# Tuning a nanobody against an HTH cro/C1-type protein

The target is an HTH cro/C1-type domain-containing protein from Eubacteriales.

Target sequence: MQKKEIIEITDYPIYYVDIMPVMEAKGISKNSLCRMTGIAYNALQRYCKSEIKRVDLDVISRICKALECDISEIIIKDED

Starting nanobody, numbered sequentially along the chain: QVQLVESGGGLVQAGGSLRLSCAASGSFPRFNYMGWYRQAPGKQRDFLAVIRRSGGTIYADSVKGRFTISRDNAKNTAYLQMNSLKVEDTAVYYCAAYVEPDNPQYYWGQGTQVTVSS

Predicted complex (target, then binder):
Amino acid sequence: MQKKEIIEITDYPIYYVDIMPVMEAKGISKNSLCRMTGIAYNALQRYCKSEIKRVDLDVISRICKALECDISEIIIKDED
Amino acid sequence: QVQLVESGGGLVQAGGSLRLSCAASGSFPRFNYMGWYRQAPGKQRDFLAVIRRSGGTIYADSVKGRFTISRDNAKNTAYLQMNSLKVEDTAVYYCAAYVEPDNPQYYWGQGTQVTVSS
């Protein structure tokens, strides 16, 4: 039986949520997105601030459906 | 605060090209995106394109394939290459910047006139 070496990962990518450009491109306001998704305004506002570190996958799914976009268009890898 | 200065507008014949520039100055935060909008007389301001700091781009359907947005992060400058211009592209073109995370605000330039003659 081969023993697997454990390697600590110390240089990992940063991902963030950024839905505003897609909303702008589709002409969908925050209020409209709230109505389409059933997400409370304050909850949606946190997703718009790009400082959120934890996401509810159901919320992400509803946003992607409403904006007719893929998850990769709103969860962005920080290349810098 | 962020200040935006557009340049590159002017008169061009249909089928021609123009390149718009938008230089951002001041205390520009790390996370932001820059975009282009236009407004023709008597119409609402239309979204054209946006580019994220990461390089990701989003275009309005009306300009896909004809317009290309790019940015130079070192110069805090965004560009809009406009090809195959049509008379209906005549408008005032505005640069915008959206800065996060603390206080979501759009900053707008004064606009630059683009006139496409047939």
């Amino acid at each position: 039986m081969q023993k697997k070496e454990i390697i600590e990962i110390t240089d990992y990518p940063i991902y963030y949520v950024d839905i505003m450009p897609v909303m702008e491109a589709k002409g969908i306001s925050k209020n409209s997105l709230c109505r389409m998704t059933g997400i409370a305004y304050n909850a949606l506002q946190r997703y718009c601030k790009s400082e959120i570190k934890r996401v509810d996958l159901d919320v992400i799914s509803r946003i992607c459906k409403a904006l007719e976009c893929d998850i990769s268009e709103i969860i962005i890898k920080d290349e810098d | 605060q962020v200040q935006l200065v557009e340049s590159g507008g002017g008169l061009v014949q249909a089928g021609g090209s123009l390149r718009l520039s938008c230089a951002a100055s001041g205390s520009f935060p790390r996370f932001n995106y820059m975009g282009w909008y236009r407004q023709a007389p008597g119409k609402q301001r239309d979204f054209l394109a946006v580019i994220r700091r990461s390089g990701g781009t989003i275009y309005a359907d009306s300009v896909k394939g004809r317009f290309t947005i790019s940015r130079d992060n070192a110069k805090n400058t965004a560009y809009l290459q406009m090809n195959s211009l049509k008379v209906e592209d005549t408008a005032v073109y505005y640069c915008a910047a959206y800065v996060e995370p603390d206080n979501p605000q759009y900053y707008w330039g004064q606009g630059t006139q683009v006139t496409v003659s047939s």

Every structure here, and the effect of every mutation, is a computer prediction rather than a measurement.

## The three CDR loops

Is Y33F + R53Y + Y98H predicted to make a better binder? It alters one residue in each CDR of the template, our name for the best design so far. That is currently the starting nanobody, which has no reliable pose and thus no contacts to describe. The answer is no, a worse one, and its pose is uncertain too.

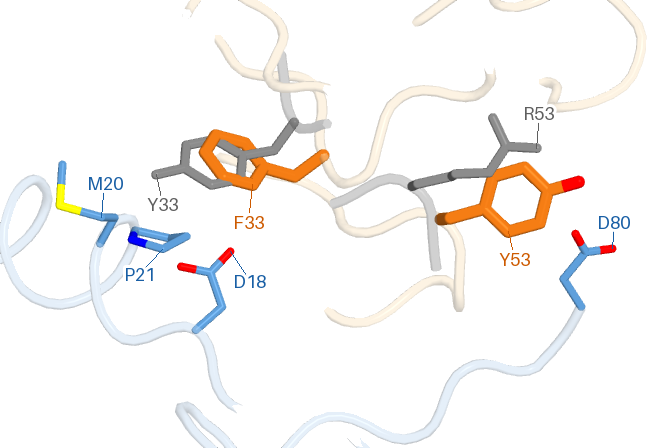
Y33F and R53Y with target Asp18, Met20, Pro21 and Asp80; in close-ups, old side chains are gray, new ones orange and target residues blue. These views use one predicted model apiece and draw its polar contacts as dashes; the discussion ignores those that don't recur across predictions.

With R53T + P101L, in CDR2 and CDR3, would the modelled complex be more or less stable? Less stable, with no dependable placement to explain why.

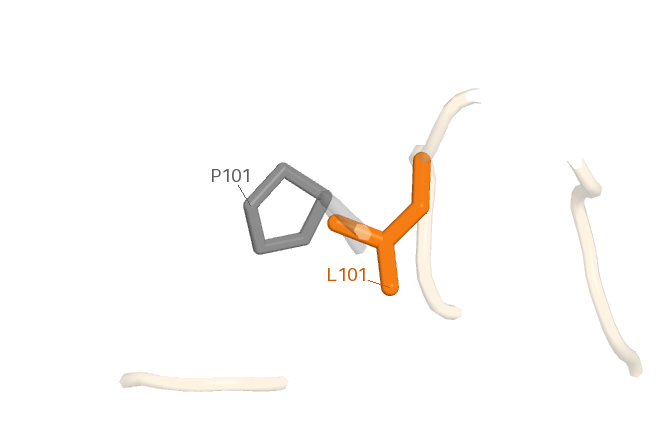
P101L, with the old binder overlaid on the new pose and no target residue close enough to draw.

Is R52Y + D102E + Q105D predicted to bind more strongly? No, it appears weaker. Trading a CDR2 arginine for tyrosine and adding acid to CDR3 leaves the pose unresolved.

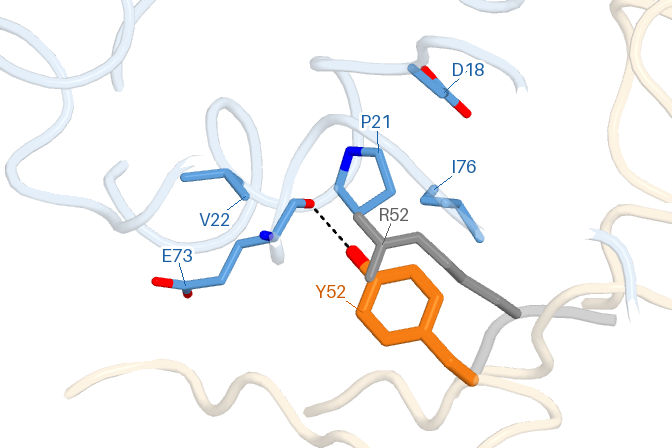
R52Y with target Asp18, Pro21, Val22, Glu73 and Ile76.

Does F31I + Y106V, making aromatics in CDR1 and CDR3 aliphatic, improve the predicted binder? No, it is worse, and still not convincingly docked.

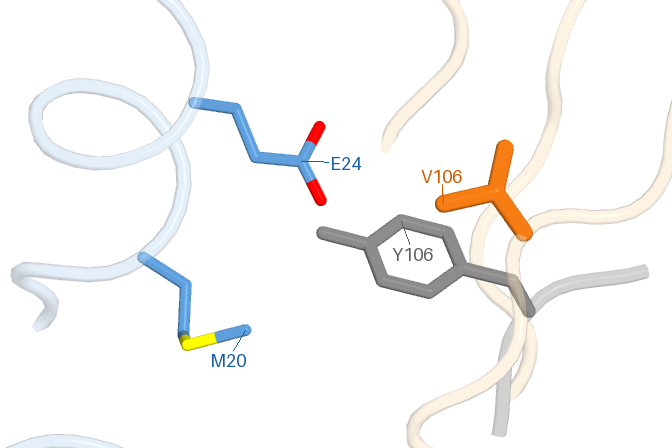
Y106V with target Met20 and Glu24.

Would R52Y + P101R, which shifts a positive charge from CDR2 to CDR3, raise or lower the computed stability? It lowers it, again without trustworthy contacts.

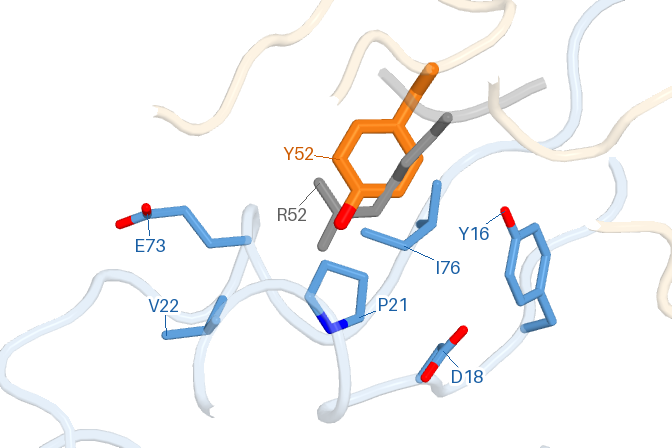
R52Y with target Tyr16, Asp18, Pro21, Val22, Glu73 and Ile76.

Is Y33I + E100W, putting hydrophobic residues in CDR1 and CDR3, expected to tighten binding? No, binding appears weaker, and the placement remains doubtful.

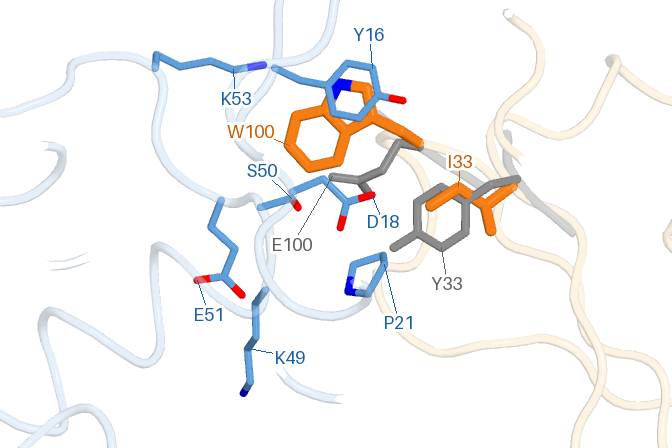
E100W and Y33I, old binder overlaid, with target Tyr16, Asp18, Pro21 and Lys49.

## CDR2 and its neighbouring loops

Does R53F + S54N + Y106F, two CDR2 mutations and one in CDR3, give a better predicted binder? No, a worse one. Without a firm pose, none of the three can be singled out.

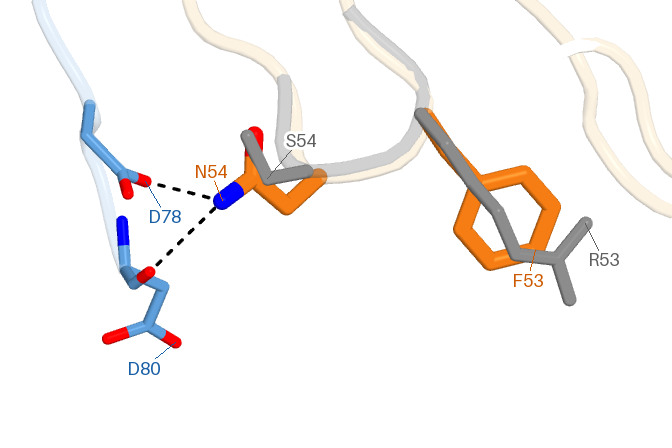
S54N and R53F, old binder overlaid, with target Asp78 and Asp80.

With R52K + I58F, both in CDR2, is the modelled complex more or less stable? Less stable. Lysine preserves the charge, but no clear interface emerges.

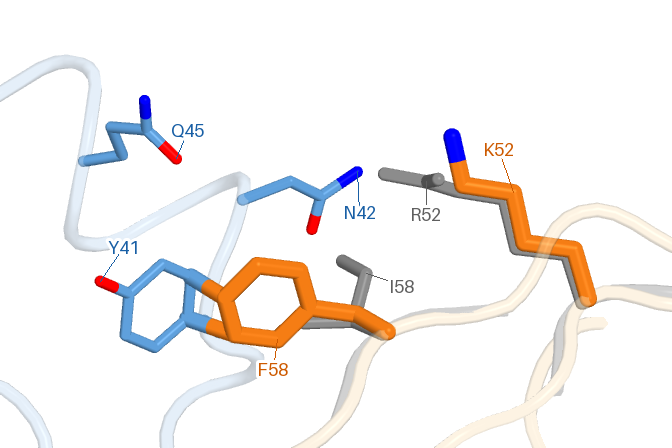
R52K and I58F, old binder overlaid, with target Tyr41, Asn42 and Gln45.

Is I58V + P101D, trimming a CDR2 side chain and adding a CDR3 acid, predicted to bind more strongly? No, it appears weaker, and its position stays unsettled.

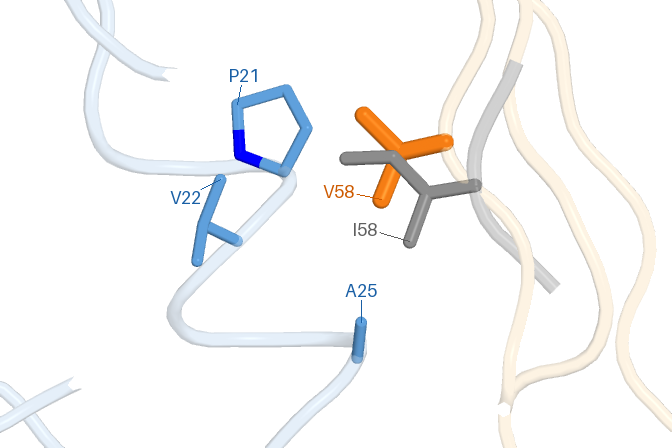
I58V with target Pro21, Val22 and Ala25.

Does F31Y + Y98E + Y106M, reworking aromatics in CDR1 and CDR3, make a better binder in the prediction? No, a worse one, with no reliable contacts to interpret.

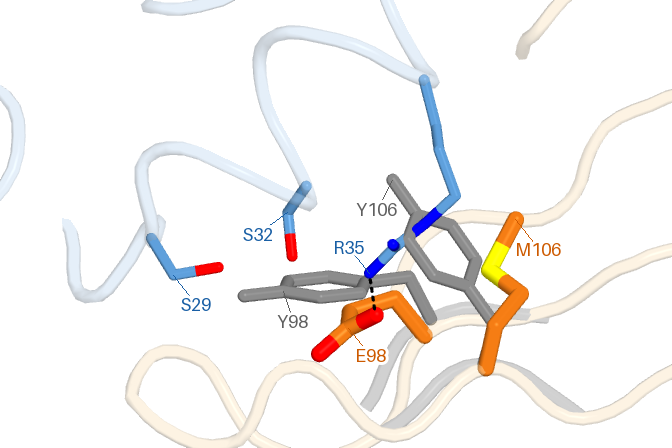
Y98E and Y106M, old binder overlaid, with target Ser29, Ser32 and Arg35.

Would R52Y + R53S, removing both CDR2 arginines, make the computed complex more or less stable? Less stable, and the docking is still ambiguous.

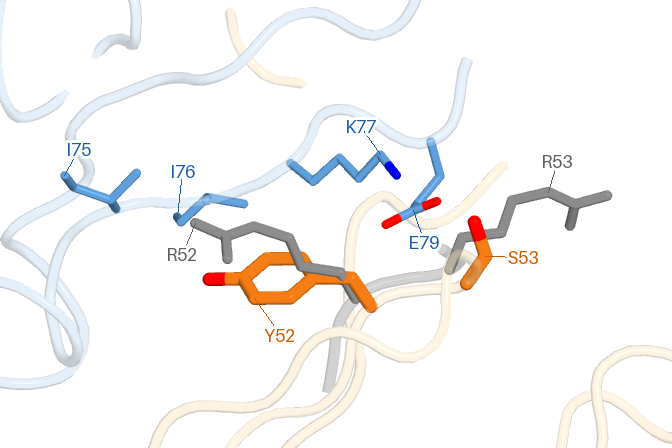
R52Y and R53S, old binder overlaid, with target Ile75, Ile76, Lys77 and Glu79.

Is F28I + G56Q + E100V, one mutation per CDR, predicted to bind more strongly? Yes, far more strongly, and with a credible pose it becomes the template. The binder's Val100 rests against target Tyr16, Gln56 grazes target Ser72, Glu73 and Ile76, and Ile28 makes no lasting contact. A compact, uncharged valine may suit the tyrosine ring better than glutamate or the bulky tryptophan tried earlier, but the three mutations cannot be separated.

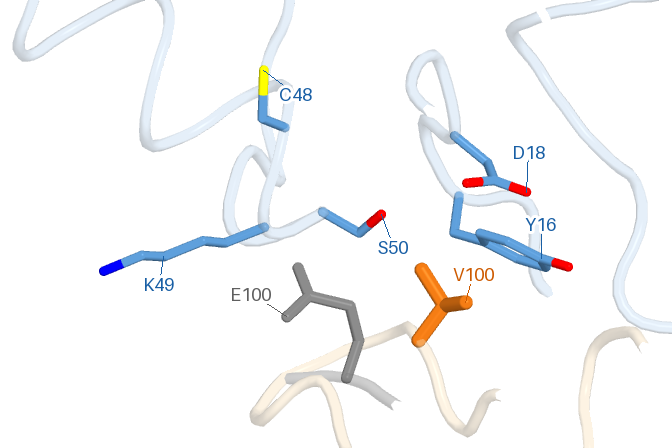
E100V with target Tyr16, Asp18, Cys48, Lys49 and Ser50.

## CDR1 and the surface around target Pro21

Does R30L + Y33F improve the predicted binder? In CDR1, Arg30 forms a salt bridge with target Asp78 and a hydrogen bond to the Glu79 backbone, while Tyr33 lies against target Pro21. The answer is no, it is much worse. Phe33 touches target Met20 and Pro21, but Leu30 holds nothing, and Val100 leaves target Tyr16. The binder's Arg53 picks up Asp78, apparently without making up the loss. Removing Arg30's charge from the target's acidic tail is a plausible cause, though Phe33 may contribute.

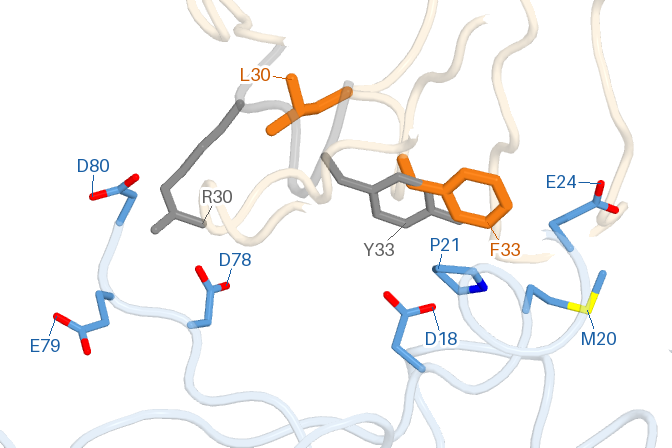
Y33F and R30L with target Asp18, Met20, Pro21, Asp78 and Glu79.

With Y33R + Y98R, would the modelled complex be more or less stable? The binder's Tyr33 sits on target Pro21, and Tyr98 in CDR3 has no consistent partner. The complex comes out more stable, and both mutations join the template. Arg33 keeps Pro21 and adds packing and a salt bridge with target Asp18. Arg98 hydrogen-bonds to the backbone of target Cys48 and Lys49, and the binder's Asn32 now meets target Tyr16. Arginine probably suits position 33 because its long stem can cover a proline while its tip pairs with an acid, although either mutation could drive the gain.

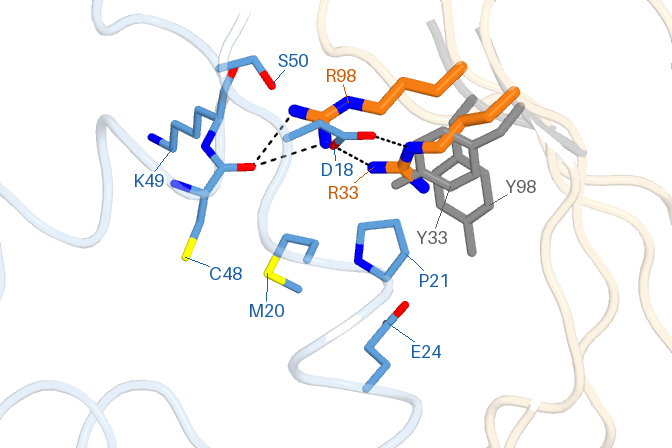
Y33R and Y98R with target Asp18, Pro21, Cys48 and Lys49.

## CDR2 and the target's C-terminal end

Is S54N + P101R predicted to bind more strongly? The binder's Ser54 only brushes target Glu79, and Pro101 lies on target Tyr16. Yes, it appears stronger, and becomes the template. Asn54 hydrogen-bonds to the backbone of target Lys77, packs against Glu79 and pairs backbones with it. Arg101 covers target Ile14 and Tyr16, despite the like charge of target Lys53 nearby. The binder's Arg30 and Arg53 gain salt bridges to Asp80, while Arg30 gives up its bond to Glu79. A better-anchored tail and broader packing could both help. Each mutation appeared earlier in a losing combination, so context seems to matter.

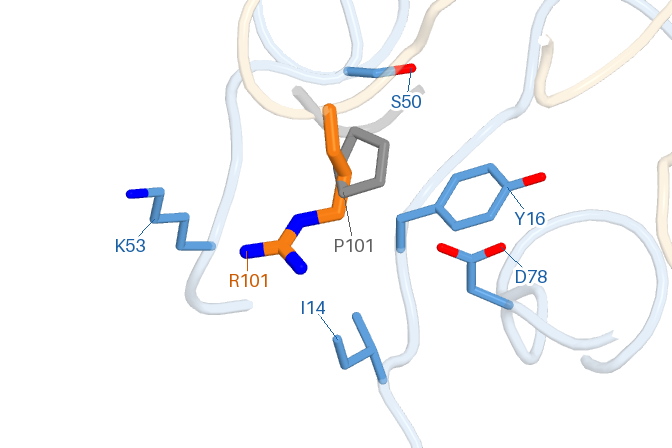
P101R with target Ile14, Tyr16, Ser50, Lys53 and Asp78.

Does R33Y + N54S + V99Y make a better predicted binder? The binder's Arg33 holds target Asp18 and Pro21, Asn54 holds Lys77 and Glu79, and Val99 in CDR3 has no regular contact. No, it makes a far worse one. Tyr33 retains the packing without the salt bridge, and neither Ser54 nor Tyr99 engages the target. The binder's Arg98 takes up Asp18, but Arg30 loses Asp78 to Arg53. The two reversions probably hurt by removing polar anchors, though Tyr99 cannot be cleared.

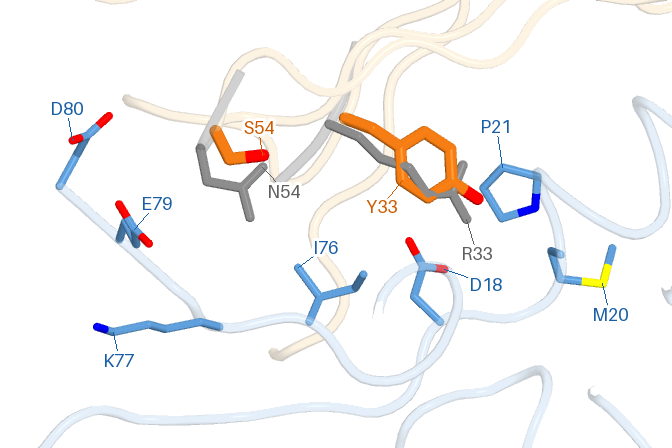
R33Y and N54S with target Asp18, Pro21, Lys77 and Glu79.

Would R30L + R52L leave the computed complex more or less stable? The binder's Arg30 pairs with target Asp78 and Asp80. Arg52 forms a salt bridge with Asp18, hydrogen-bonds to the backbones of Asp18 and Glu73, and packs against Asp18 and Ile76. The variant is much less stable. Leu30 loses its partners, Leu52 keeps only Ile76, and Asn54 lets go of the tail. Leucine supplies neither charge nor side-chain hydrogen bonds, which likely explains the drop, even though the binder's Arg53 and Arg98 form new salt bridges.

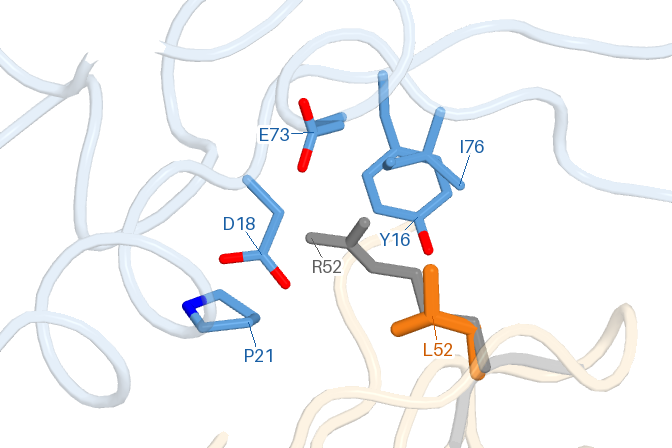
R52L with target Tyr16, Asp18, Pro21, Glu73 and Ile76.

Is R30I + Q56L predicted to bind more strongly? The binder's Arg30 bridges target Asp78 and Asp80, and Gln56 hydrogen-bonds to the backbone of target Ser72. No, it appears weaker, so the template stays. Ile30 merely skims Asp80, and Leu56 skims Ser72. Arg53 gains target Asp78 and Glu79, and Ile58 gains Val22, but these seem not to repay the lost polar contacts.

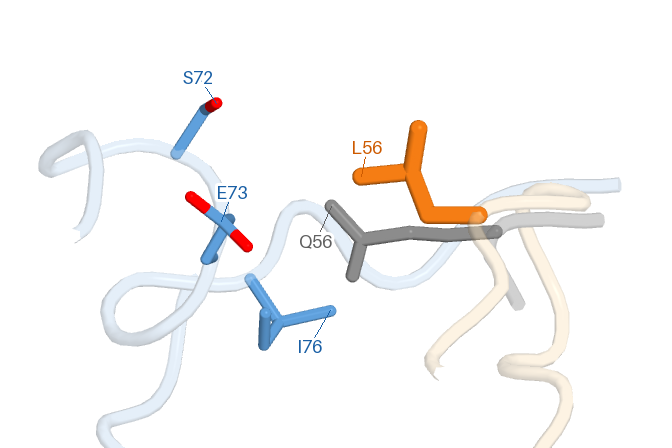
Q56L with target Ser72, Glu73 and Ile76.

## What this target wants

The best design carries F28I + Y33R + S54N + G56Q + Y98R + E100V + P101R. It is predicted to bind far better than the start, with a confidently modelled interface.

Final sequence: QVQLVESGGGLVQAGGSLRLSCAASGSIPRFNRMGWYRQAPGKQRDFLAVIRRNGQTIYADSVKGRFTISRDNAKNTAYLQMNSLKVEDTAVYYCAARVVRDNPQYYWGQGTQVTVSS

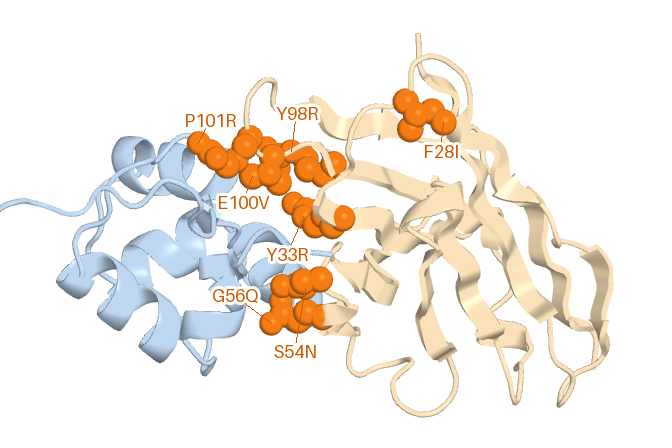
The final complex, target pale blue and binder pale orange, with side chains that differ from the start as orange spheres.

The predictions favor positive charge facing the target's acids: Arg33 and Arg52 at Asp18, Arg30 at Asp78 and Asp80, and Arg53 at Asp80. They also favor hydrogen bonds to exposed target backbone, from Asn54 to Lys77 and Glu79, Gln56 to Ser72, and Arg98 to Lys49.

Packing completes the interface. The binder's Asn32, compact Val100 and long Arg101 gather around target Tyr16, while Val50 and Ile58 cover Pro21. Framework residues Tyr37 and Phe47 meet target Glu24.

The predictions argue against hydrophobic replacements at binder positions 30, 52 and 56, and against losing Arg33 and Asn54. Every variant lacking Arg30 or Arg52 fares worse than its template. Since all mutations came in groups, these patterns are firmer than the credit due to any single residue.